# Designing a minibinder against an IS630 family transposase

A methionine sits at the heart of this site on a bacterial IS630 family transposase, its oily side chain projecting from a strand that lies beside a helix.

The target sequence: MPAAGALAPRAARPDAGRTGRASPDRWPPGGEHAYPVPGAAAPGAAAKKKTVHASERDTAQVRQARRQYWQGIARHAPARLKFVDESGVNIAMTRRYGRARRGQRVHDAVPKNWGRNVTVLGSLSCQGLEAVMTIEGATDGAVFFAYVSQVLAPTLKPGDVVVMDNLGAHKVDGIRSAIEARGAALMYLPPYSPDYSPIEPCWSKLKTYLRAIKARTLEALDQALAHVIDTVTASDAKEWFKHCGYAFH

The starting design, a minibinder of 71 residues: MDADRRRDDRRFRFRVYLKFPGGLIRFELDVDFKKLKVVDVSDELKKPVKEVFKRLRRLLRFLRRDRDRRR

This is the structural model for those sequences.
């Protein structure tokens, strides 16, 4: 049972500027700070500092948007849902690896933040990762449109539902049309709702694997992606869907 | 000073990975649109490769036009 949402503190004992009552409400289980945003390590989005705090996520407007999402998505079988998202990775390039002086250890030092940034765009269905594109550097609306229209849309079948977050780059003209031309529909996640997207744990698996193998080249990233795409099973994907609240029969 | 950014607009690489039952197809594309390389194809997927190749040619044309407009 979700927590009671309406936690207007009672009449505010006006204890001098303490207007914030602690995080009151219950989203679906695991709701409040269980949804770390640091996975969106996209530096461009970092301008949205931690000024986003629990009060913004717990507004009545956000709760209503989250309920409306479930009412809408419930009309569709989870097997028809394809979650589209992007994740950034930094490929730290080994600096001067072959030029270490004799007598100094060739350290495994990975230069921080001066390597290559690669964006991974992908779609996850209950069968696994299906259409993935990488691009060196950041995406923008034109690149995202190209992914949707040329890579994702050809995989869509009538009745599919593409779900993505509601970012400005995802609202570029033509994205909805490209999806709908395949007989599919587009739905947006509610704000502040990465907990509703099964592709987030999929990105976590990819990043954990990349860290474990210390991928330092674009070739290593390519092999890692091929490996992860091959090893994400339908069982994995269905567990991620269930974790995010989607039920199968 | 912004010359580095103009160079970045001309050159970037990307890859596409399409998962099918029975295998994975990988493509590498150069922004200059001179290369479309199939990196790996399972034998079971040789037939679908032609359709994917056609789609990726459209992707290359779109990215070339977009790059030219941002110049």
């Amino acid at each position: 049972m979700p927590a009671a949402g309406a936690l207007a503190p009672r009449a505010a004992r006006p204890d001098a500027g303490r207007t914030g009552r602690a995080s009151p409400d219950r989203w679906p289980p695991g709701g409040e700070h269980a949804y770390p945003v640091p996975g969106a390590a996209a530096p461009g989005a970092a301008a949205k500092k931690k000024t986003v705090h629990a009060s913004e996520r717990d507004t009545a407007q956000v709760r209503q948007a989250r309920r409306q999402y479930w009412q809408g998505i419930a009309r569709h079988a989870p097997a028809r849902l394809k979650f589209v998202d992007e994740s950034g990775v930094n490929i730290a390039m080994t600096r001067r690896y072959g030029r270490a002086r004799r007598g100094q250890r060739v350290h495994d030092a990975v230069p921080k933040n001066w390597g290559r940034n690669v964006t991974v765009l992908g779609s996850l269905s209950c069968q696994g990762l299906e259409a993935v594109m990488t691009i060196e550097g950041a995406t923008d609306g034109a690149v995202f449109f190209a992914y949707v229209s040329q890579v994702l849309a050809p995989t869509l079948k009538p009745g599919d539902v593409v779900v993505m977050d509601n970012l400005g780059a995802h609202k570029v003209d033509g994205i909805r049309s490209a999806i709908e031309a395949r007989g599919a529909a587009l739905m947006y996640l509610p704000p502040y709702s990465p907990d509703y997207s099964p592709i987030e744990p999929c990105w976590s698996k990819l990043k954990t694997y990349l860290r474990a193998i210390k991928a330092r080249t674009l070739e290593a990233l390519d092999q890692a992606l091929a490996h992860v795409i091959d090893t994400v099973t339908a069982s994995d994907a269905k567990e991620w869907f269930k974790h995010c609240g989607y039920a199968f029969h | 000073m912004d010359a580095d950014r103009r160079r970045d607009d001309r050159r970037f690489r990307f890859r596409v990975y399409l998962k099918f039952p029975g295998g994975l197809i990988r493509f590498e594309l150069d922004v200059d649109f001179k290369k479309l390389k199939v990196v790996d194809v399972s034998d079971e997927l040789k037939k679908p490769v032609k359709e994917v190749f056609k789609r990726l040619r459209r992707l290359l044309r779109f990215l070339r036009r977009d790059r030219d407009r941002r110049r």

Every structure and outcome here comes from prediction, and none has been measured.

At the start, the binder's first strand pairs with the target's strand through backbone hydrogen bonds to Glu130, Val132 and Thr134. Binder Phe14 and Val16 rest against that methionine, Met133, while the binder's second helix lies along the target helix bearing Ala146 and Gln150.

## R55N/F62M

Problem: How does R55N/F62M, in the binder's second helix, compare with the start?

Solution: It ranks higher and becomes the best design so far. Binder Asn55 keeps the arginine's contact with target Pro154 without placing a positive charge near target Arg182. Binder Met62 touches target Phe145 and Ala146, as the phenylalanine does, and adds Gln150, which binder Arg58 now reaches too. Less repulsion or a closer fit could explain the gain.

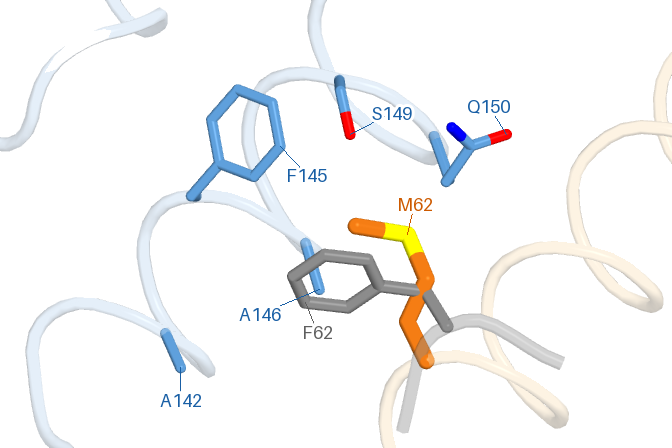
F62M beside target Phe145, Ala146 and Gln150, with the old side chain gray, the new one orange and target residues blue. Dashes in these pictures mark polar contacts in a single prediction; a bond that most other predictions lack is treated as absent in the text.

## F14V/D66R

Problem: What happens with F14V in the first strand and D66R in the second helix?

Solution: Predicted affinity is much higher, and both mutations carry forward. Binder Val14 retains the contacts with target Met133 and Ile135. Binder Asp66 faces a like charge in target Asp140, whereas Arg66 forms a salt bridge with it and touches Val143 as well as Ala142. Turning repulsion into attraction is a plausible cause, though neither mutation is tested alone.

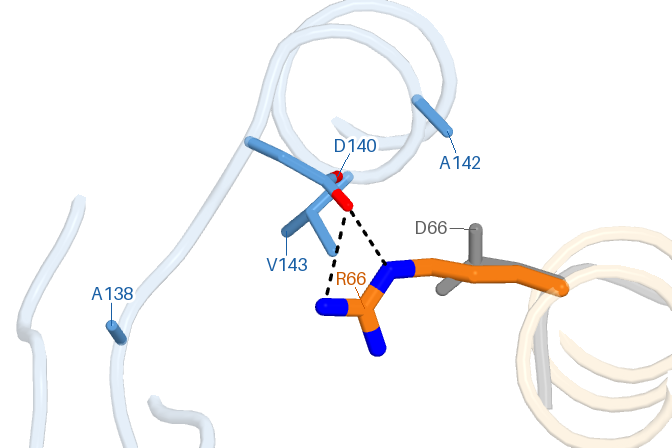
D66R with target Ala138, Asp140, Ala142 and Val143.

## D8E/Y17R

Problem: How does the design respond to D8E in the first helix and Y17R in the first strand?

Solution: It ranks far lower, so the pair is dropped. Binder Arg17 keeps the backbone bond to target Val132 and gains a salt bridge to Asp230, while binder Lys19 loses its own. Gone are the tyrosine's hydrogen bond to target Asp222 and its packing against Val132, Asp222 and Leu225. Binder position 8 gives up only a glancing contact with target Arg116, making the lost ring the likelier, though unproven, cause.

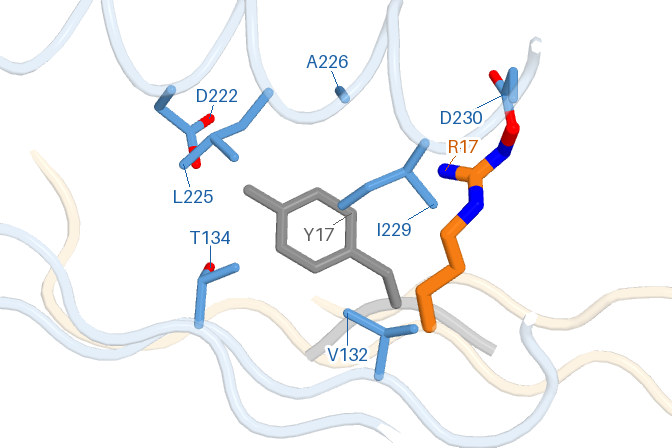
Y17R among target Val132, Asp222, Leu225, Ile229 and Asp230.

## L59E

Problem: What does L59E alone do in the second helix?

Solution: It is predicted to be very harmful, and leucine stays. Binder Leu59 nestles against target Met133, Ala146 and Gln150. Glutamate touches target Phe145 instead of Met133, and binder Val16, Asn55 and Arg58 also lose contacts. A charged group pays to shed its water, and this largely nonpolar patch probably offers little in return.

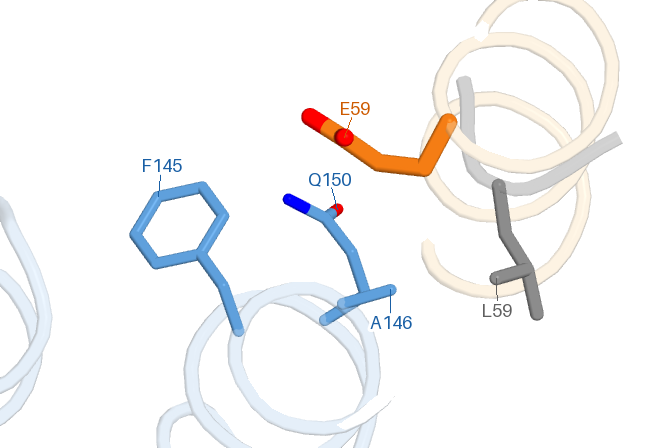
L59E near target Phe145, Ala146 and Gln150, with the old binder overlaid on the new pose.

## G22D

Problem: Where does G22D, in the loop after the first strand, leave the design?

Solution: This variant ranks higher and is the new best design so far. Neither glycine nor aspartate holds a lasting contact with the target. Binder Arg13 no longer sits near the like charge of target Arg116, but the contacts offer no direct explanation.

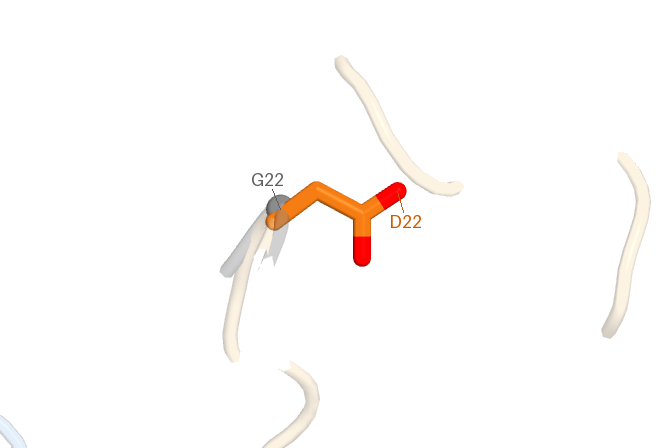
G22D, with no target residue near enough to draw.

## P21G/P48E/L56M

Problem: What comes of P21G in that loop, together with P48E and L56M in the second helix?

Solution: The combination is predicted to be helpful and is kept. Binder positions 21 and 48 stay off the interface, while Met56 settles against target Val151, which the leucine only grazes. Binder Leu18 now reaches target Val151, Phe20 meets target Thr155, and Asn55 hydrogen-bonds to target Gln150. These gains may outweigh the lost contacts of binder Asp9 with target Arg116 and binder Tyr17 with target Asp222, but no single mutation can take the credit.

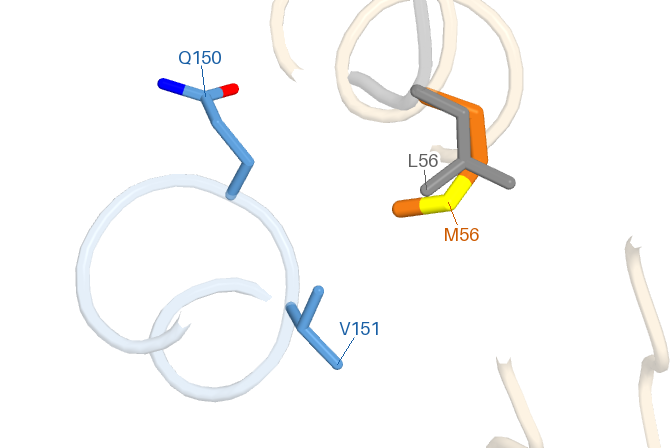
L56M beside target Gln150 and Val151.

## R15Y/M62Q

Problem: How do R15Y in the first strand and M62Q in the second helix fare?

Solution: The variant ranks about the same and is not adopted. Binder Tyr15 loses the salt bridge to target Asp222 but preserves backbone pairing with Thr134. Binder Gln62 keeps only target Ala146, releasing Phe145 and Gln150. Binder Tyr17 regains target Asp222 and Leu225, which may compensate.

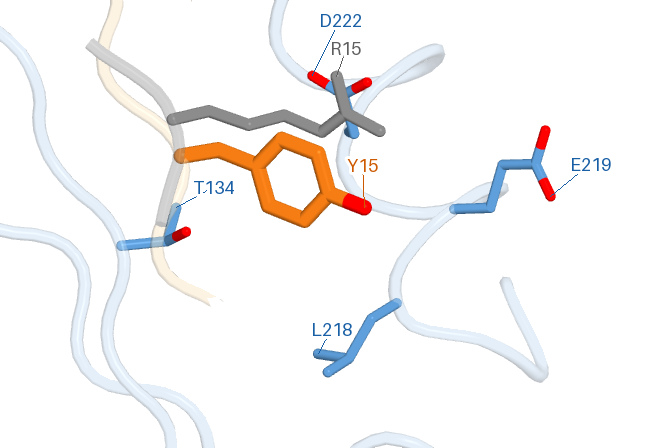
R15Y with target Thr134, Leu218, Glu219 and Asp222.

## R10E/S42P

Problem: What is the effect of R10E in the first helix plus S42P in a loop?

Solution: Predicted affinity is about level, and neither is retained. Binder Glu10 brushes target Arg116, where the arginine has no stable contact, and position 42 remains off the interface. Binder Tyr17 again picks up target Asp222 and Leu225, with no net benefit.

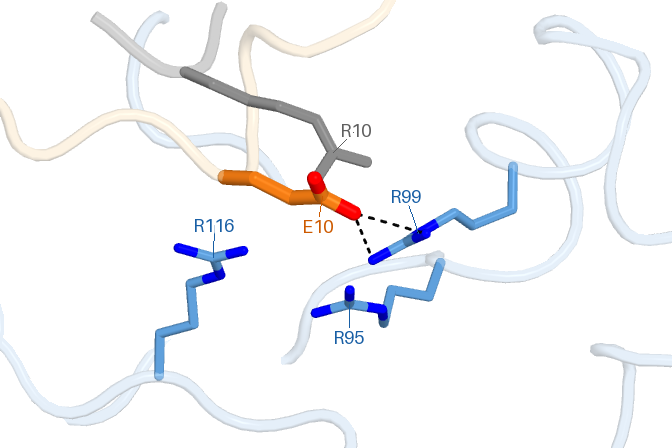
R10E with target Arg95, Arg99 and Arg116.

## R10E

Problem: And what about R10E by itself?

Solution: It is predicted to be harmless but no help, so Arg10 stays. Binder Glu10 gains a hydrogen bond with target Arg116 that involves the backbone. No salt bridge forms, which may be why reversing the charge achieves so little.

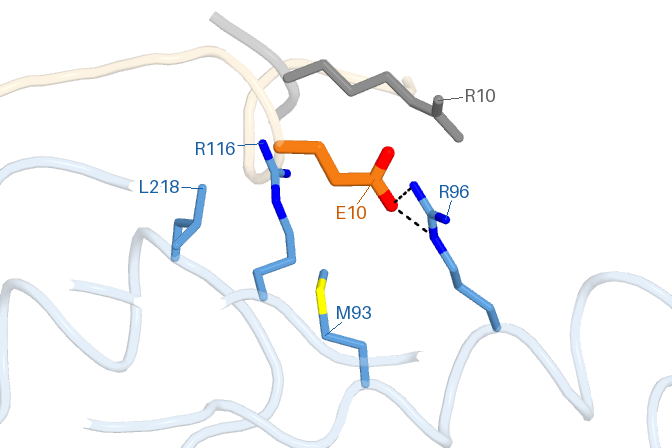
R10E with target Met93, Arg96, Arg116 and Leu218.

## R67V

Problem: How does R67V, late in the second helix, affect the ranking?

Solution: The variant ranks alongside the best design so far and is set aside. Neither side chain steadily engages the target, which probably explains the tolerance. Renewed contacts of binder Tyr17 with target Asp222 and Leu225 bring no advantage.

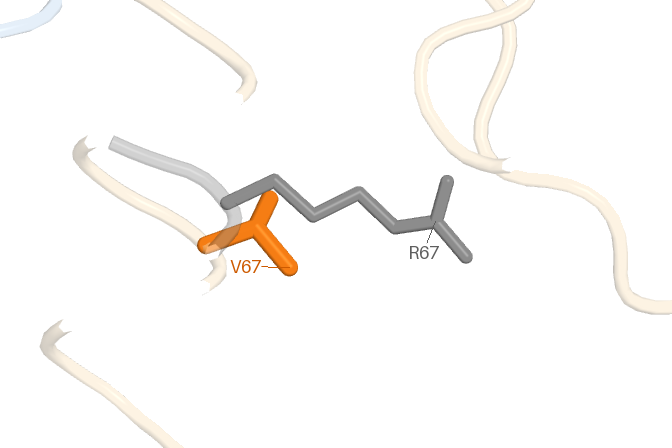
R67V, with no target residue within drawing distance.

## D9E

Problem: What follows when D9E lengthens an acidic side chain in the first helix?

Solution: Predicted affinity is essentially unchanged, and aspartate remains. Binder Asp9 has no persistent contact at this stage, while Glu9 gains a backbone-mediated hydrogen bond with target Arg116. As at position 10, such a bond seems to add little.

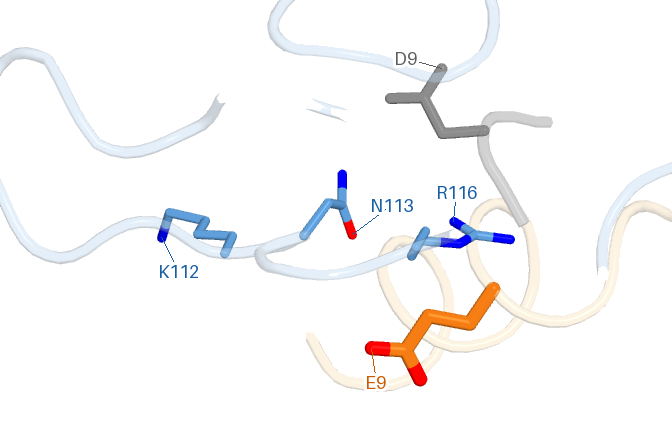
D9E near target Lys112, Asn113 and Arg116, with the old binder superimposed on the new pose.

## F20V/L59R/L63F

Problem: How does F20V in the first strand combine with L59R and L63F in the second helix?

Solution: Predicted affinity is far lower, and the variant is discarded. The binder shifts on the target. Its Arg59 leaves target Met133, Ala146 and Gln150 and merely skims Pro154. Binder Val20 loses target Thr155, and Phe63 loses the leucine's faint touch on target Ile135 and Val143. Given L59E, charge at position 59 is a reasonable suspect, although the other mutations may contribute.

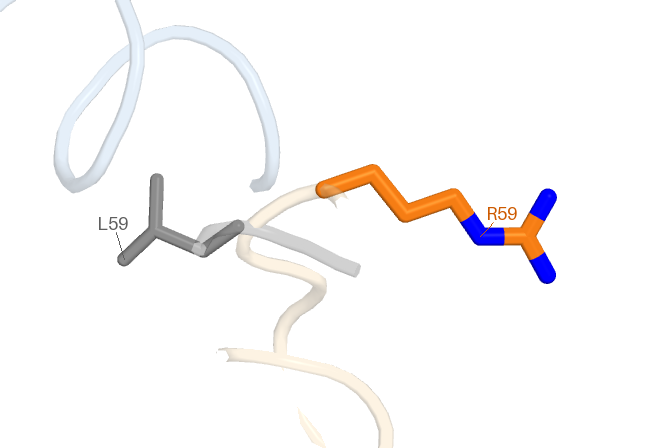
L59R, with the old binder overlaid on the new pose and no target residue close enough to show.

## F12S/R70L

Problem: What do F12S, in the loop before the first strand, and R70L, near the chain's end, do together?

Solution: They are predicted to be harmless, without improving the design, and are left out. Binder Ser12 gives up the ring's contacts with target Ile135 and Glu136, and Leu70 loses a salt bridge to target Asp140. These outlying contacts appear dispensable, perhaps partly because binder Arg66 still pairs with that aspartate.

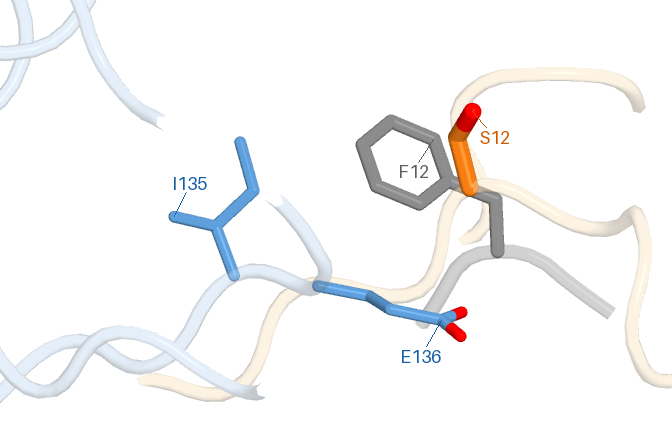
F12S beside target Ile135 and Glu136.

## F20L/L59V

Problem: Where do the smaller side chains of F20L/L59V place the design?

Solution: It ranks about equal, so the best design so far stands. Binder Leu20 still meets target Thr155, while Val59 keeps target Gln150 but no longer reaches Met133 or Ala146. Since reduced packing is tolerated here, the earlier losses with glutamate and arginine more likely reflect their charge.

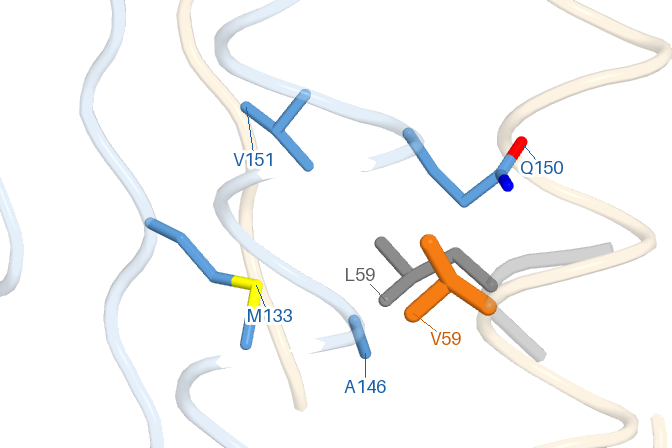
L59V among target Met133, Ala146, Gln150 and Val151.

## F20Y/R26Q/R66H

Problem: What results from F20Y and R26Q in the first and second strands, with R66H in the second helix?

Solution: Predicted affinity holds about steady, and none carries forward. Binder Tyr20 only brushes target Thr155, and Gln26 trades a light touch on target Asp230 for one on Ala226. Binder His66 replaces the salt bridge to target Asp140 with a hydrogen bond, suggesting that a polar partner can suffice there.

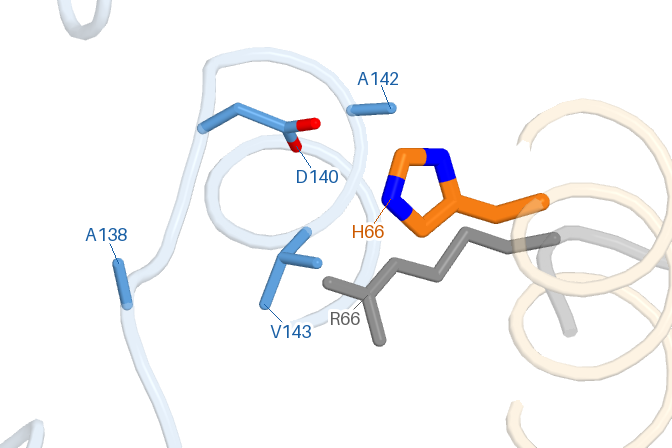
R66H with target Ala138, Asp140, Ala142 and Val143.

## F14V/P21G/G22D/P48E/R55N/L56M/F62M/D66R

The overall best design carries these mutations and ranks far higher than the start, with a confidently predicted interface.

Its sequence: MDADRRRDDRRFRVRVYLKFGDGLIRFELDVDFKKLKVVDVSDELKKEVKEVFKNMRRLLRMLRRRRDRRR

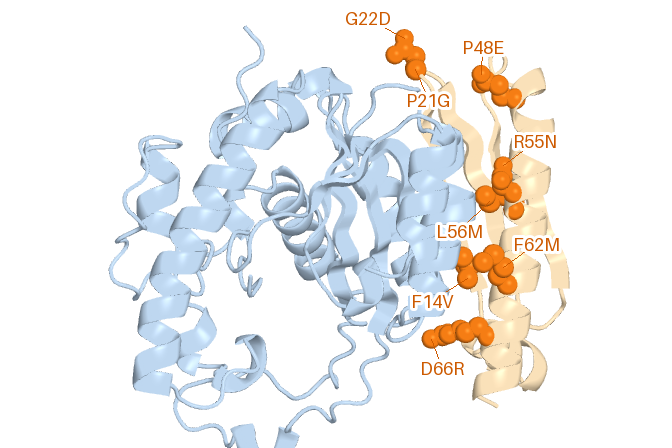
The final complex, with the target pale blue, the binder pale orange and side chains that differ from the start as orange spheres.

The predictions favor a binder strand whose positions 15, 17 and 19 pair with the backbone of target Thr134, Val132 and Glu130. Nonpolar side chains at binder positions 14, 16 and 18 cover the patch around target Met133 and Val151, with valine sufficient at 14. Tyrosine appears to suit position 17, against target Val132 and Ile229.

Along the binder's second helix, they favor an uncharged, hydrophobic residue at 59, and combinations that include asparagine at 55 and methionine at 56 and 62. At 66, they favor a partner for target Asp140, whether arginine or possibly a hydrogen-bonding histidine. Aspartate at loop position 22 is predicted to help for unclear reasons, while binder positions 9, 10, 12, 67 and 70 tolerate the mutations tried.

Above all, the predictions argue against charge at binder position 59. More tentatively, they argue against arginine at 17 and against like charges facing target Asp140 or Arg182.